The starting design was a nanobody set against large ribosomal subunit protein uL29 from a Berkelbacteria bacterium, with its long CDR3 and part of its framework lying on a mostly helical surface. All complexes described here were modeled, and all binding outcomes were predicted from those models rather than measured.

Target sequence: MSQSNKFLTSIRKYDPKKLTEEIGKRNEAIRTLRFDLGFGTVSSLKDLRVARRELAQLKTVLKEKSLAETK

Starting nanobody: QVQLQESGGGLVQAGGSLRLSCAASGNISGITRTGWYRQAPGKERELVASILGDSETNYADSVKGRFTISRDNAKNTVYLQMNSLKPEDTAVYYCAAIQKYRLPGSPGLLDATLYWGQGTQVTVSS

The predicted pose of the binder on its target:
Amino acid sequence: MSQSNKFLTSIRKYDPKKLTEEIGKRNEAIRTLRFDLGFGTVSSLKDLRVARRELAQLKTVLKEKSLAETK
Amino acid sequence: QVQLQESGGGLVQAGGSLRLSCAASGNISGITRTGWYRQAPGKERELVASILGDSETNYADSVKGRFTISRDNAKNTVYLQMNSLKPEDTAVYYCAAIQKYRLPGSPGLLDATLYWGQGTQVTVSS
């Protein structure tokens, strides 16, 4: 199992409020990691790629739950 | 919840030296890279130098060979030794620090926060 599959399985258990909080955390982390790259921390590139992937997955799951709850 | 306090700024003649200090306090667990930005009037804030741990450094080209960044972990303080100062070094110098924690659950998930100090003025007269 890929690590993204494990993450996706875990976040599907979250309610929309929790998903929104986790999205906010990734947006903040991405902004800070971009700064840290400019600061000279090249290893932040790997962390940035992971944060962007997780952000996309969170947004996808939130959209799926919003569609299922909207009538 | 990290406070950064700069000190050591002032007025100095061209060719002179100053040493800036950045002391970190509060919940300092997880601070990784700390460094200095500067902002001259009417200009954007620009990187001067940063240090990760006690040895991995990064310098702007304009300061290489003149400035040296170092860290005293016992005092949670980062220093910028500025030698051979030029009028173009005149700016407000800001300390900045990155705090990182790895959160449980997801591989690679990182909680990262950027902190700024209030700045210290450095003025280099010709």

With each chain numbered sequentially, the binder's Arg33, Tyr37, Leu47, Ser50, Ala96 and Ile98 surrounded target Phe39, while its Tyr37, Ile98, Leu114 and Trp116 met target Phe35. In CDR3, Lys100 and Arg102 formed salt bridges with target Asp36 and Asp47, respectively.

The first variant put asparagine in place of Ser106, threonine in place of Leu110 and glutamine in place of Leu114. Predicted affinity fell sharply. These CDR3 residues had rested on target Phe7, Asp47 and Phe35, respectively, and the variant could not be placed reliably. Making two leucines polar may have cost hydrophobic packing.

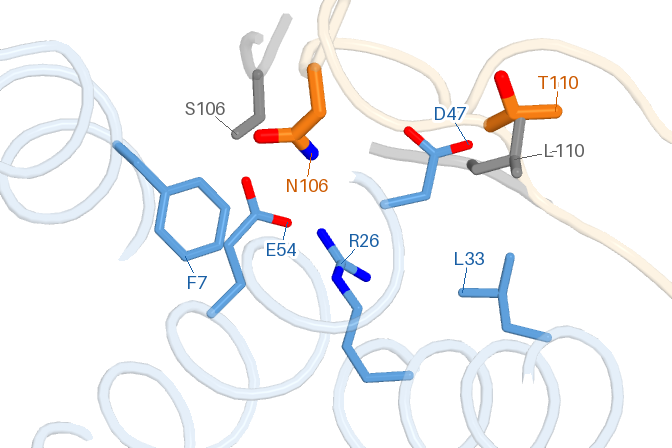
Asparagine in place of Ser106 and threonine in place of Leu110, with old side chains gray, new ones orange and target residues, including Phe7 and Asp47, blue. These views use one predicted model apiece and draw its polar contacts as dashes; some don't hold up in repeat predictions, and the text doesn't count them.

Threonine in place of Ser50, proline in place of Leu109 and phenylalanine in place of Leu110 were predicted to weaken binding greatly. Ser50, in CDR2, had hydrogen-bonded to the backbone of target Phe39, and the leucines had touched target Arg26 and Asp47. No dependable pose emerged, so crowding or a constrained loop remained only possible explanations.

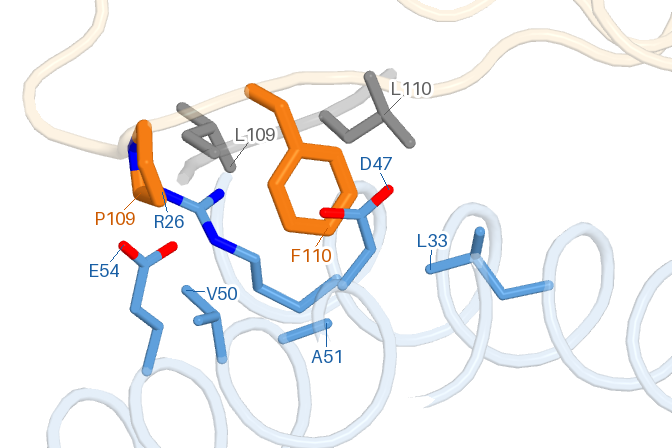
Phenylalanine in place of Leu110 and proline in place of Leu109, near target Arg26, Asp47 and Glu54.

With lysine in place of Ile98 and isoleucine in place of Pro107, predicted affinity dropped steeply. Ile98 had lain against target Thr32, Phe35, Asp36 and Phe39, and Pro107 against target Gln3. The new arrangement was uncertain, but burying a charge beside two aromatic rings was a plausible cost.

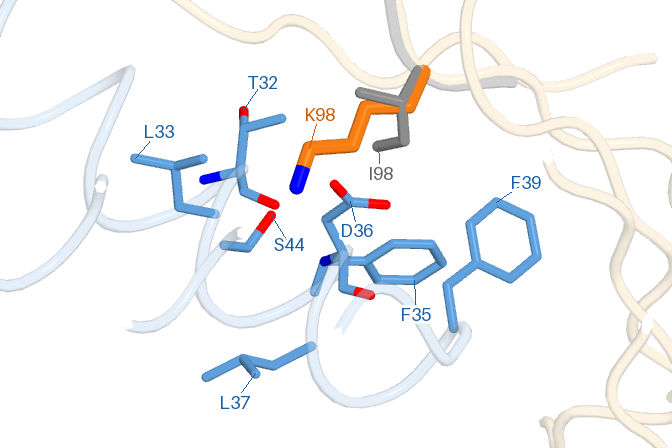
Lysine in place of Ile98, overlaid on the earlier pose beside target Phe35, Asp36 and Phe39.

Another variant combined lysine in place of Arg33, glycine in place of Leu109 and phenylalanine in place of Leu114. Its predicted binding was far weaker. In CDR1, Arg33 had contacted target Phe39 and Gly40 and hydrogen-bonded to Thr41, while the leucines had met target Arg26 and Phe35. Without a trustworthy pose, the loss could not be traced to any one site.

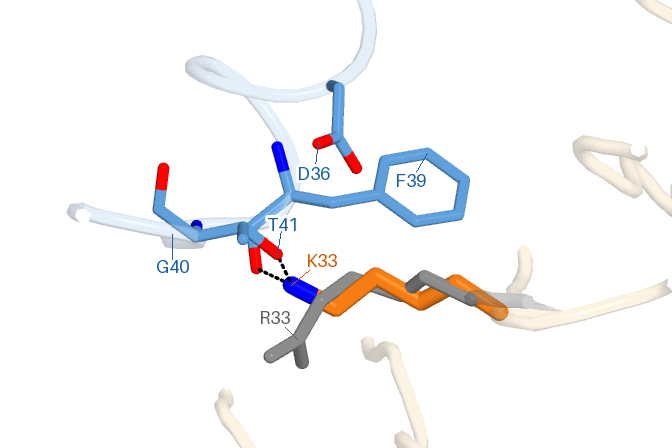
Lysine in place of Arg33, with target Asp36, Phe39, Gly40 and Thr41.

Tyrosine in place of Lys100, made alone, lowered predicted affinity greatly. The lysine had paired with target Asp36 and hydrogen-bonded to target Ser44, and the variant found no settled position. This acidic patch probably needed a flexible, positive side chain, which a neutral ring could not replace.

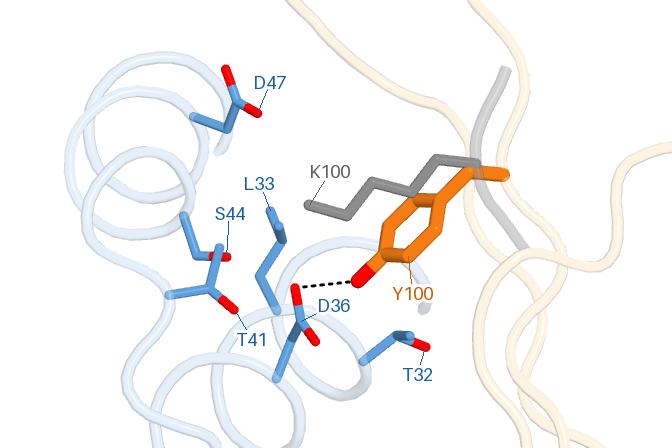
Tyrosine in place of Lys100, with target Asp36, Ser44 and Asp47.

Valine in place of Leu114 left predicted affinity essentially unchanged. It still touched target Phe35 and added Thr32, but binder Ala96, Ile98 and Lys100 lost contacts with target Phe39, Phe35 and Ser44, respectively. A smaller aliphatic residue seemed tolerable here, though the starting design remained the current lead.

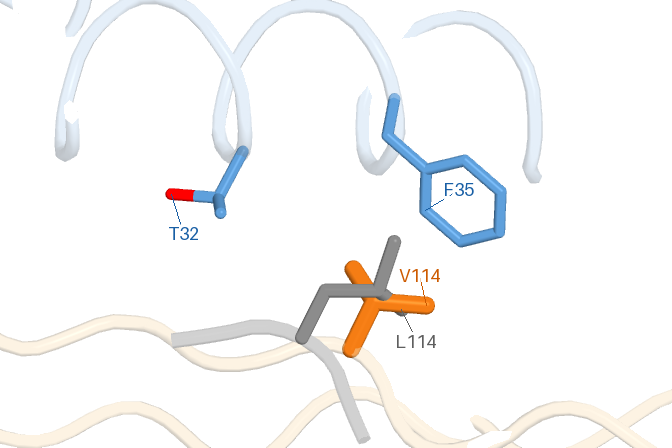
Valine in place of Leu114, beside target Thr32 and Phe35.

Glutamine in place of both Ile98 and Leu109 was predicted to weaken binding severely. The isoleucine had reached both target phenylalanines and the leucine had leaned on target Arg26, but the glutamines could not be located with confidence. A polar amide at binder position 98 may have suited the aromatic patch poorly, although that change was not isolated.

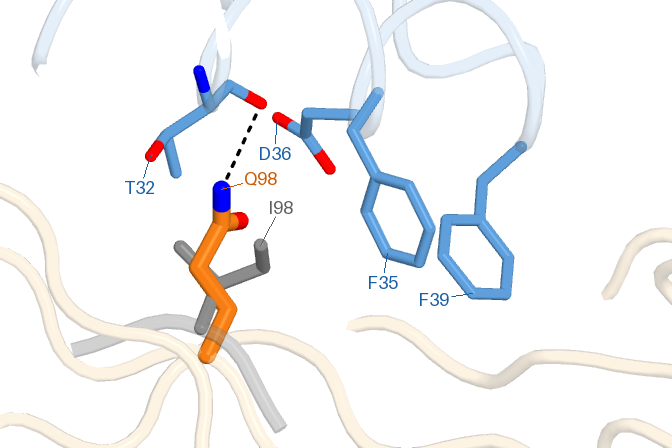
Glutamine in place of Ile98, with target Thr32, Phe35, Asp36 and Phe39.

With glycine in place of Pro107 and alanine in place of Leu109, predicted affinity rose sharply. The old residues had packed against target Gln3 and Arg26, whereas both new ones hydrogen-bonded through their backbones to target Glu54. Binder Leu103 also settled on target Lys25 and Arg26, and Lys100 gained a salt bridge to target Asp47. Glycine has the backbone NH that proline lacks, and the smaller pair probably let the loop turn its amides toward the carboxylate. This variant became the current lead.

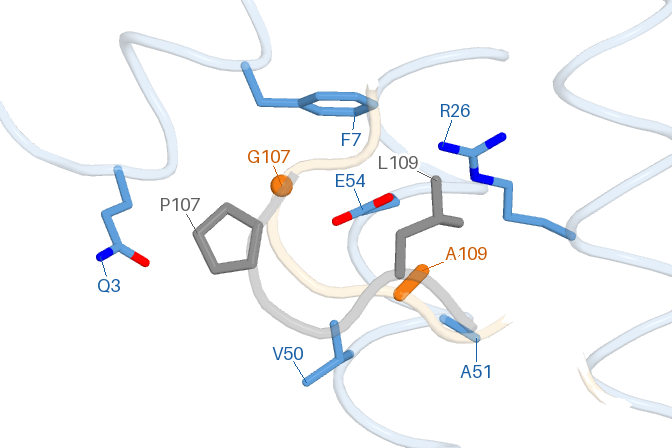
Alanine in place of Leu109 and glycine in place of Pro107, with target Gln3, Arg26 and Glu54.

Lysine in place of Thr113 made no appreciable difference to predicted affinity. Both residues only grazed target Thr32, suggesting that this CDR3 side chain contributed little. The change was not kept.

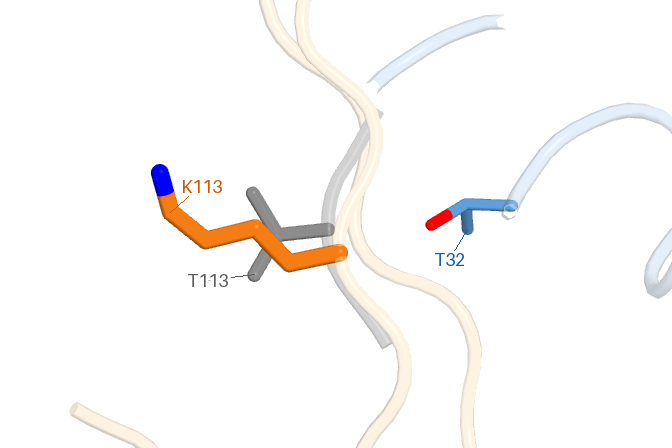
Lysine in place of Thr113, beside target Thr32.

Valine in place of Gly35, isoleucine in place of Ala96 and valine in place of Ser106 were together predicted to weaken binding. Val35 reached target Phe39, Ile96 met target Phe35 instead of Phe39, and Val106 lay against target Phe7 and Ser10. Binder Arg33 gained a salt bridge to target Asp36 but left Gly40, while binder Tyr37 lost its packing and Ser50 its hydrogen bond with target Phe39. The added bulk may have disturbed the fit around that ring enough to outweigh the new contacts.

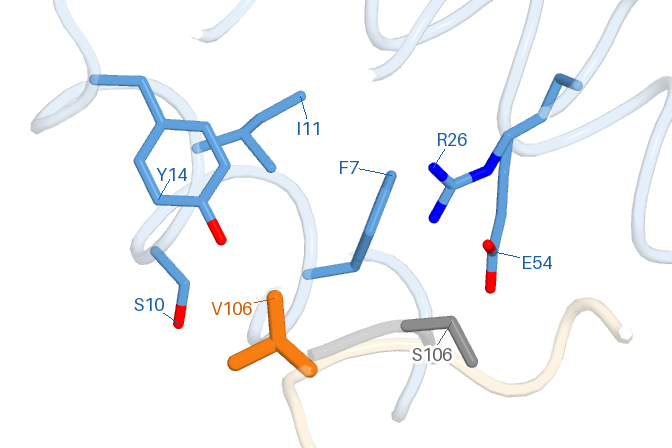
Valine in place of Ser106, with target Phe7, Ser10, Arg26 and Glu54.

Tryptophan in place of Asn58 and tyrosine in place of Leu114 brought a large fall in predicted affinity. Asn58, in CDR2, had hydrogen-bonded to the backbone of target Phe39 and touched Gly40, while Leu114 had covered target Phe35. No reliable complex resulted, perhaps because one or both rings were too large.

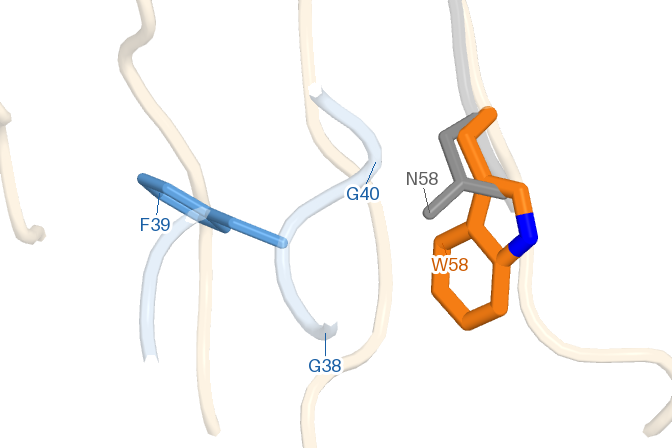
Tryptophan in place of Asn58, overlaid on the earlier pose near target Gly38, Phe39 and Gly40.

The next variant carried serine in place of Asn58, threonine in place of Ala112 and glutamine in place of Leu114. Predicted affinity fell far below that of the current lead. Ala112 had sat against target Thr32 and Leu33, with a backbone hydrogen bond to the former, and the other two had met target Phe39 and Phe35. The pose became uncertain, possibly because polar groups now faced a largely nonpolar surface.

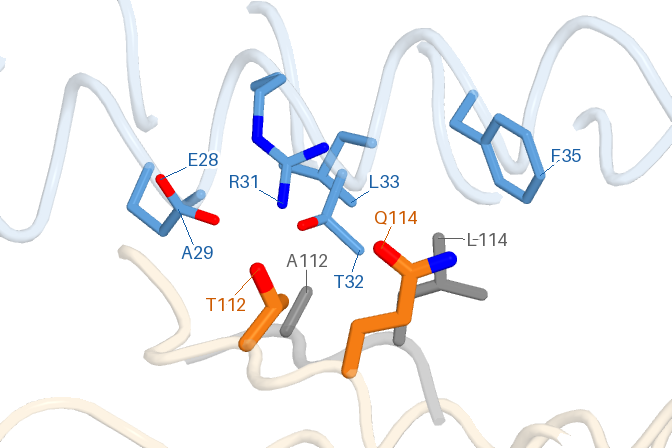
Threonine in place of Ala112 and glutamine in place of Leu114, with target Thr32, Leu33 and Phe35.

Phenylalanine in place of Gly108 was predicted to weaken binding greatly. The position kept its backbone hydrogen bond to target Glu54, but neighboring Gly107 lost its own. A bulky side chain probably distorted the turn that held the glutamate.

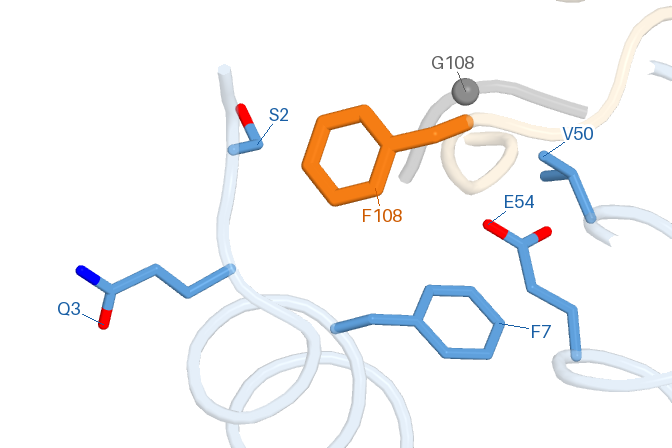
Phenylalanine in place of Gly108, with target Gln3, Phe7, Val50 and Glu54.

With lysine in place of Ser106, predicted affinity fell steeply. The serine had only brushed target Phe7, Arg26 and Glu54, and the lysine made no lasting contact. Binder Leu103 lost target Lys25, and Gly107 lost its bond to target Glu54. A long, positive side chain near the target's basic residues may have displaced the loop.

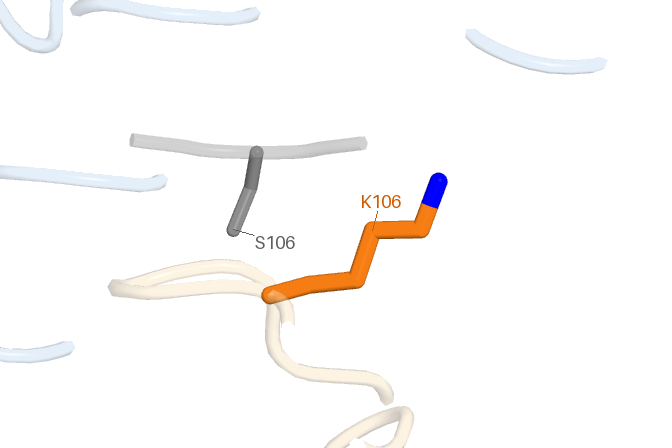
Lysine in place of Ser106, with the earlier binder overlaid on the new pose.

Arginine in place of Ile98, serine in place of Thr113 and methionine in place of Leu114 sharply lowered predicted affinity. Ile98 and Leu114 had shared the target's aromatic patch, while Thr113 had scarcely reached the target. No convincing pose was found. The result fit a preference for a nonpolar residue at position 98, without separating the three changes.

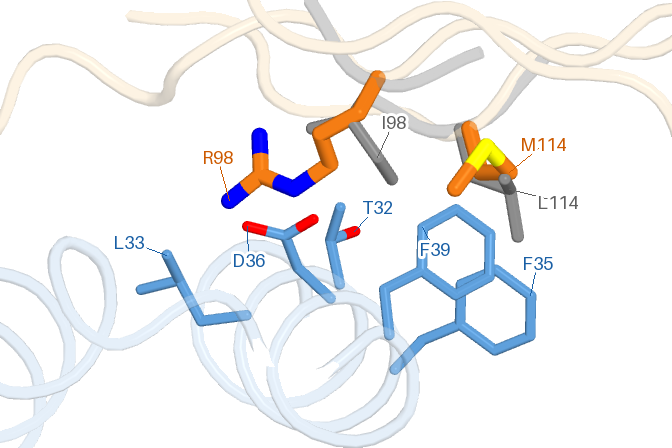
Arginine in place of Ile98 and methionine in place of Leu114, with target Phe35, Asp36 and Phe39.

Asparagine in place of Tyr101 was predicted to strengthen binding. Neither residue at this CDR3 position held a steady contact with the target, so the contacts did not explain the gain. The change was carried into the current lead.

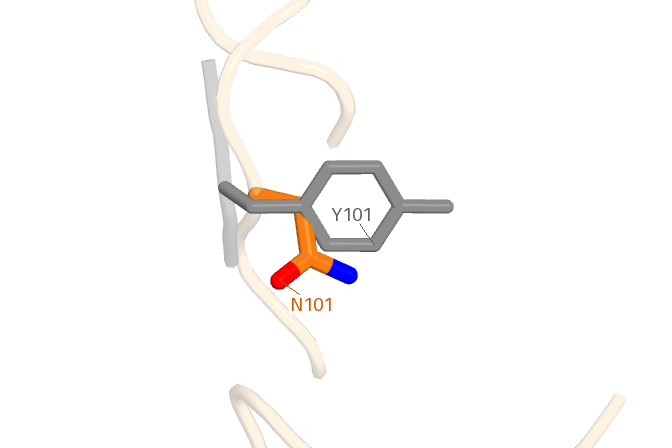
Asparagine in place of Tyr101, with no target residue near enough to show.

Threonine in place of Arg33, proline in place of Asp54 and valine in place of Ala112 raised predicted affinity. Thr33 kept the contact with target Phe39 and the hydrogen bond to Thr41, giving up Gly40. Val112 still lay against target Ala29, Thr32 and Leu33 but lacked the backbone hydrogen bond, and binder Ile98 lost touch with target Thr32 and Phe35. Binder position 54, in CDR2, made no stable contact before or after. Fuller nonpolar packing or a stiffer CDR2 might have helped, but no single change could be credited. All three were kept.

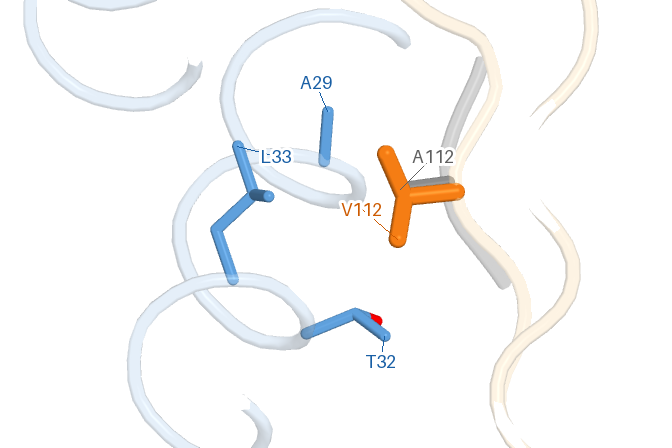
Valine in place of Ala112, with target Ala29, Thr32 and Leu33.

That variant was the best overall, with predicted affinity far above the start. It carried Thr33, Pro54, Asn101, Gly107, Ala109 and Val112, and its interface was modeled with confidence.

Final nanobody: QVQLQESGGGLVQAGGSLRLSCAASGNISGITTTGWYRQAPGKERELVASILGPSETNYADSVKGRFTISRDNAKNTVYLQMNSLKPEDTAVYYCAAIQKNRLPGSGGALDVTLYWGQGTQVTVSS

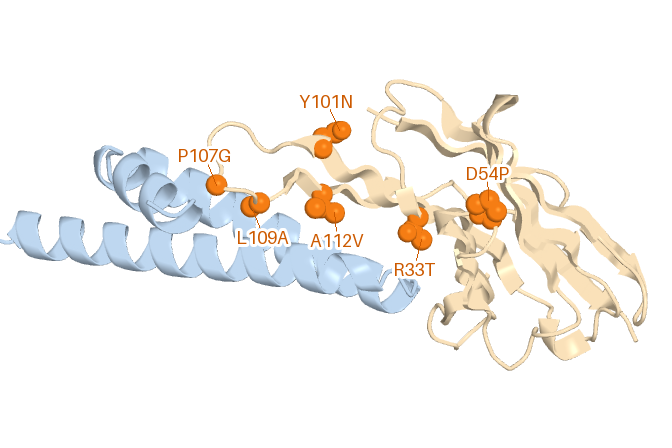
The final complex, with the target pale blue, the binder pale orange and side chains that differ from the start as orange spheres.

Overall, the predictions favored a hydrophobic cradle for target Phe35 and Phe39, built from binder Tyr37, Leu47, Ala96, Ile98, Trp116 and leucine or valine at 114. At its edges, binder Thr33 and Ser50 supplied hydrogen bonds, and a small nonpolar residue at 112 lay on the target helix. They also favored a positive side chain at binder position 100 for target Asp36 and Asp47, leucine at 103 against target Lys25 and Arg26, and small residues at 107 to 109 whose backbone could hold target Glu54. They disfavored tyrosine at 100, lysine at 106 and bulk at 108. On the weaker evidence of combined changes, they also argued against polar or charged residues at 98, glutamine or aromatic rings at 114, and crowding around target Phe39.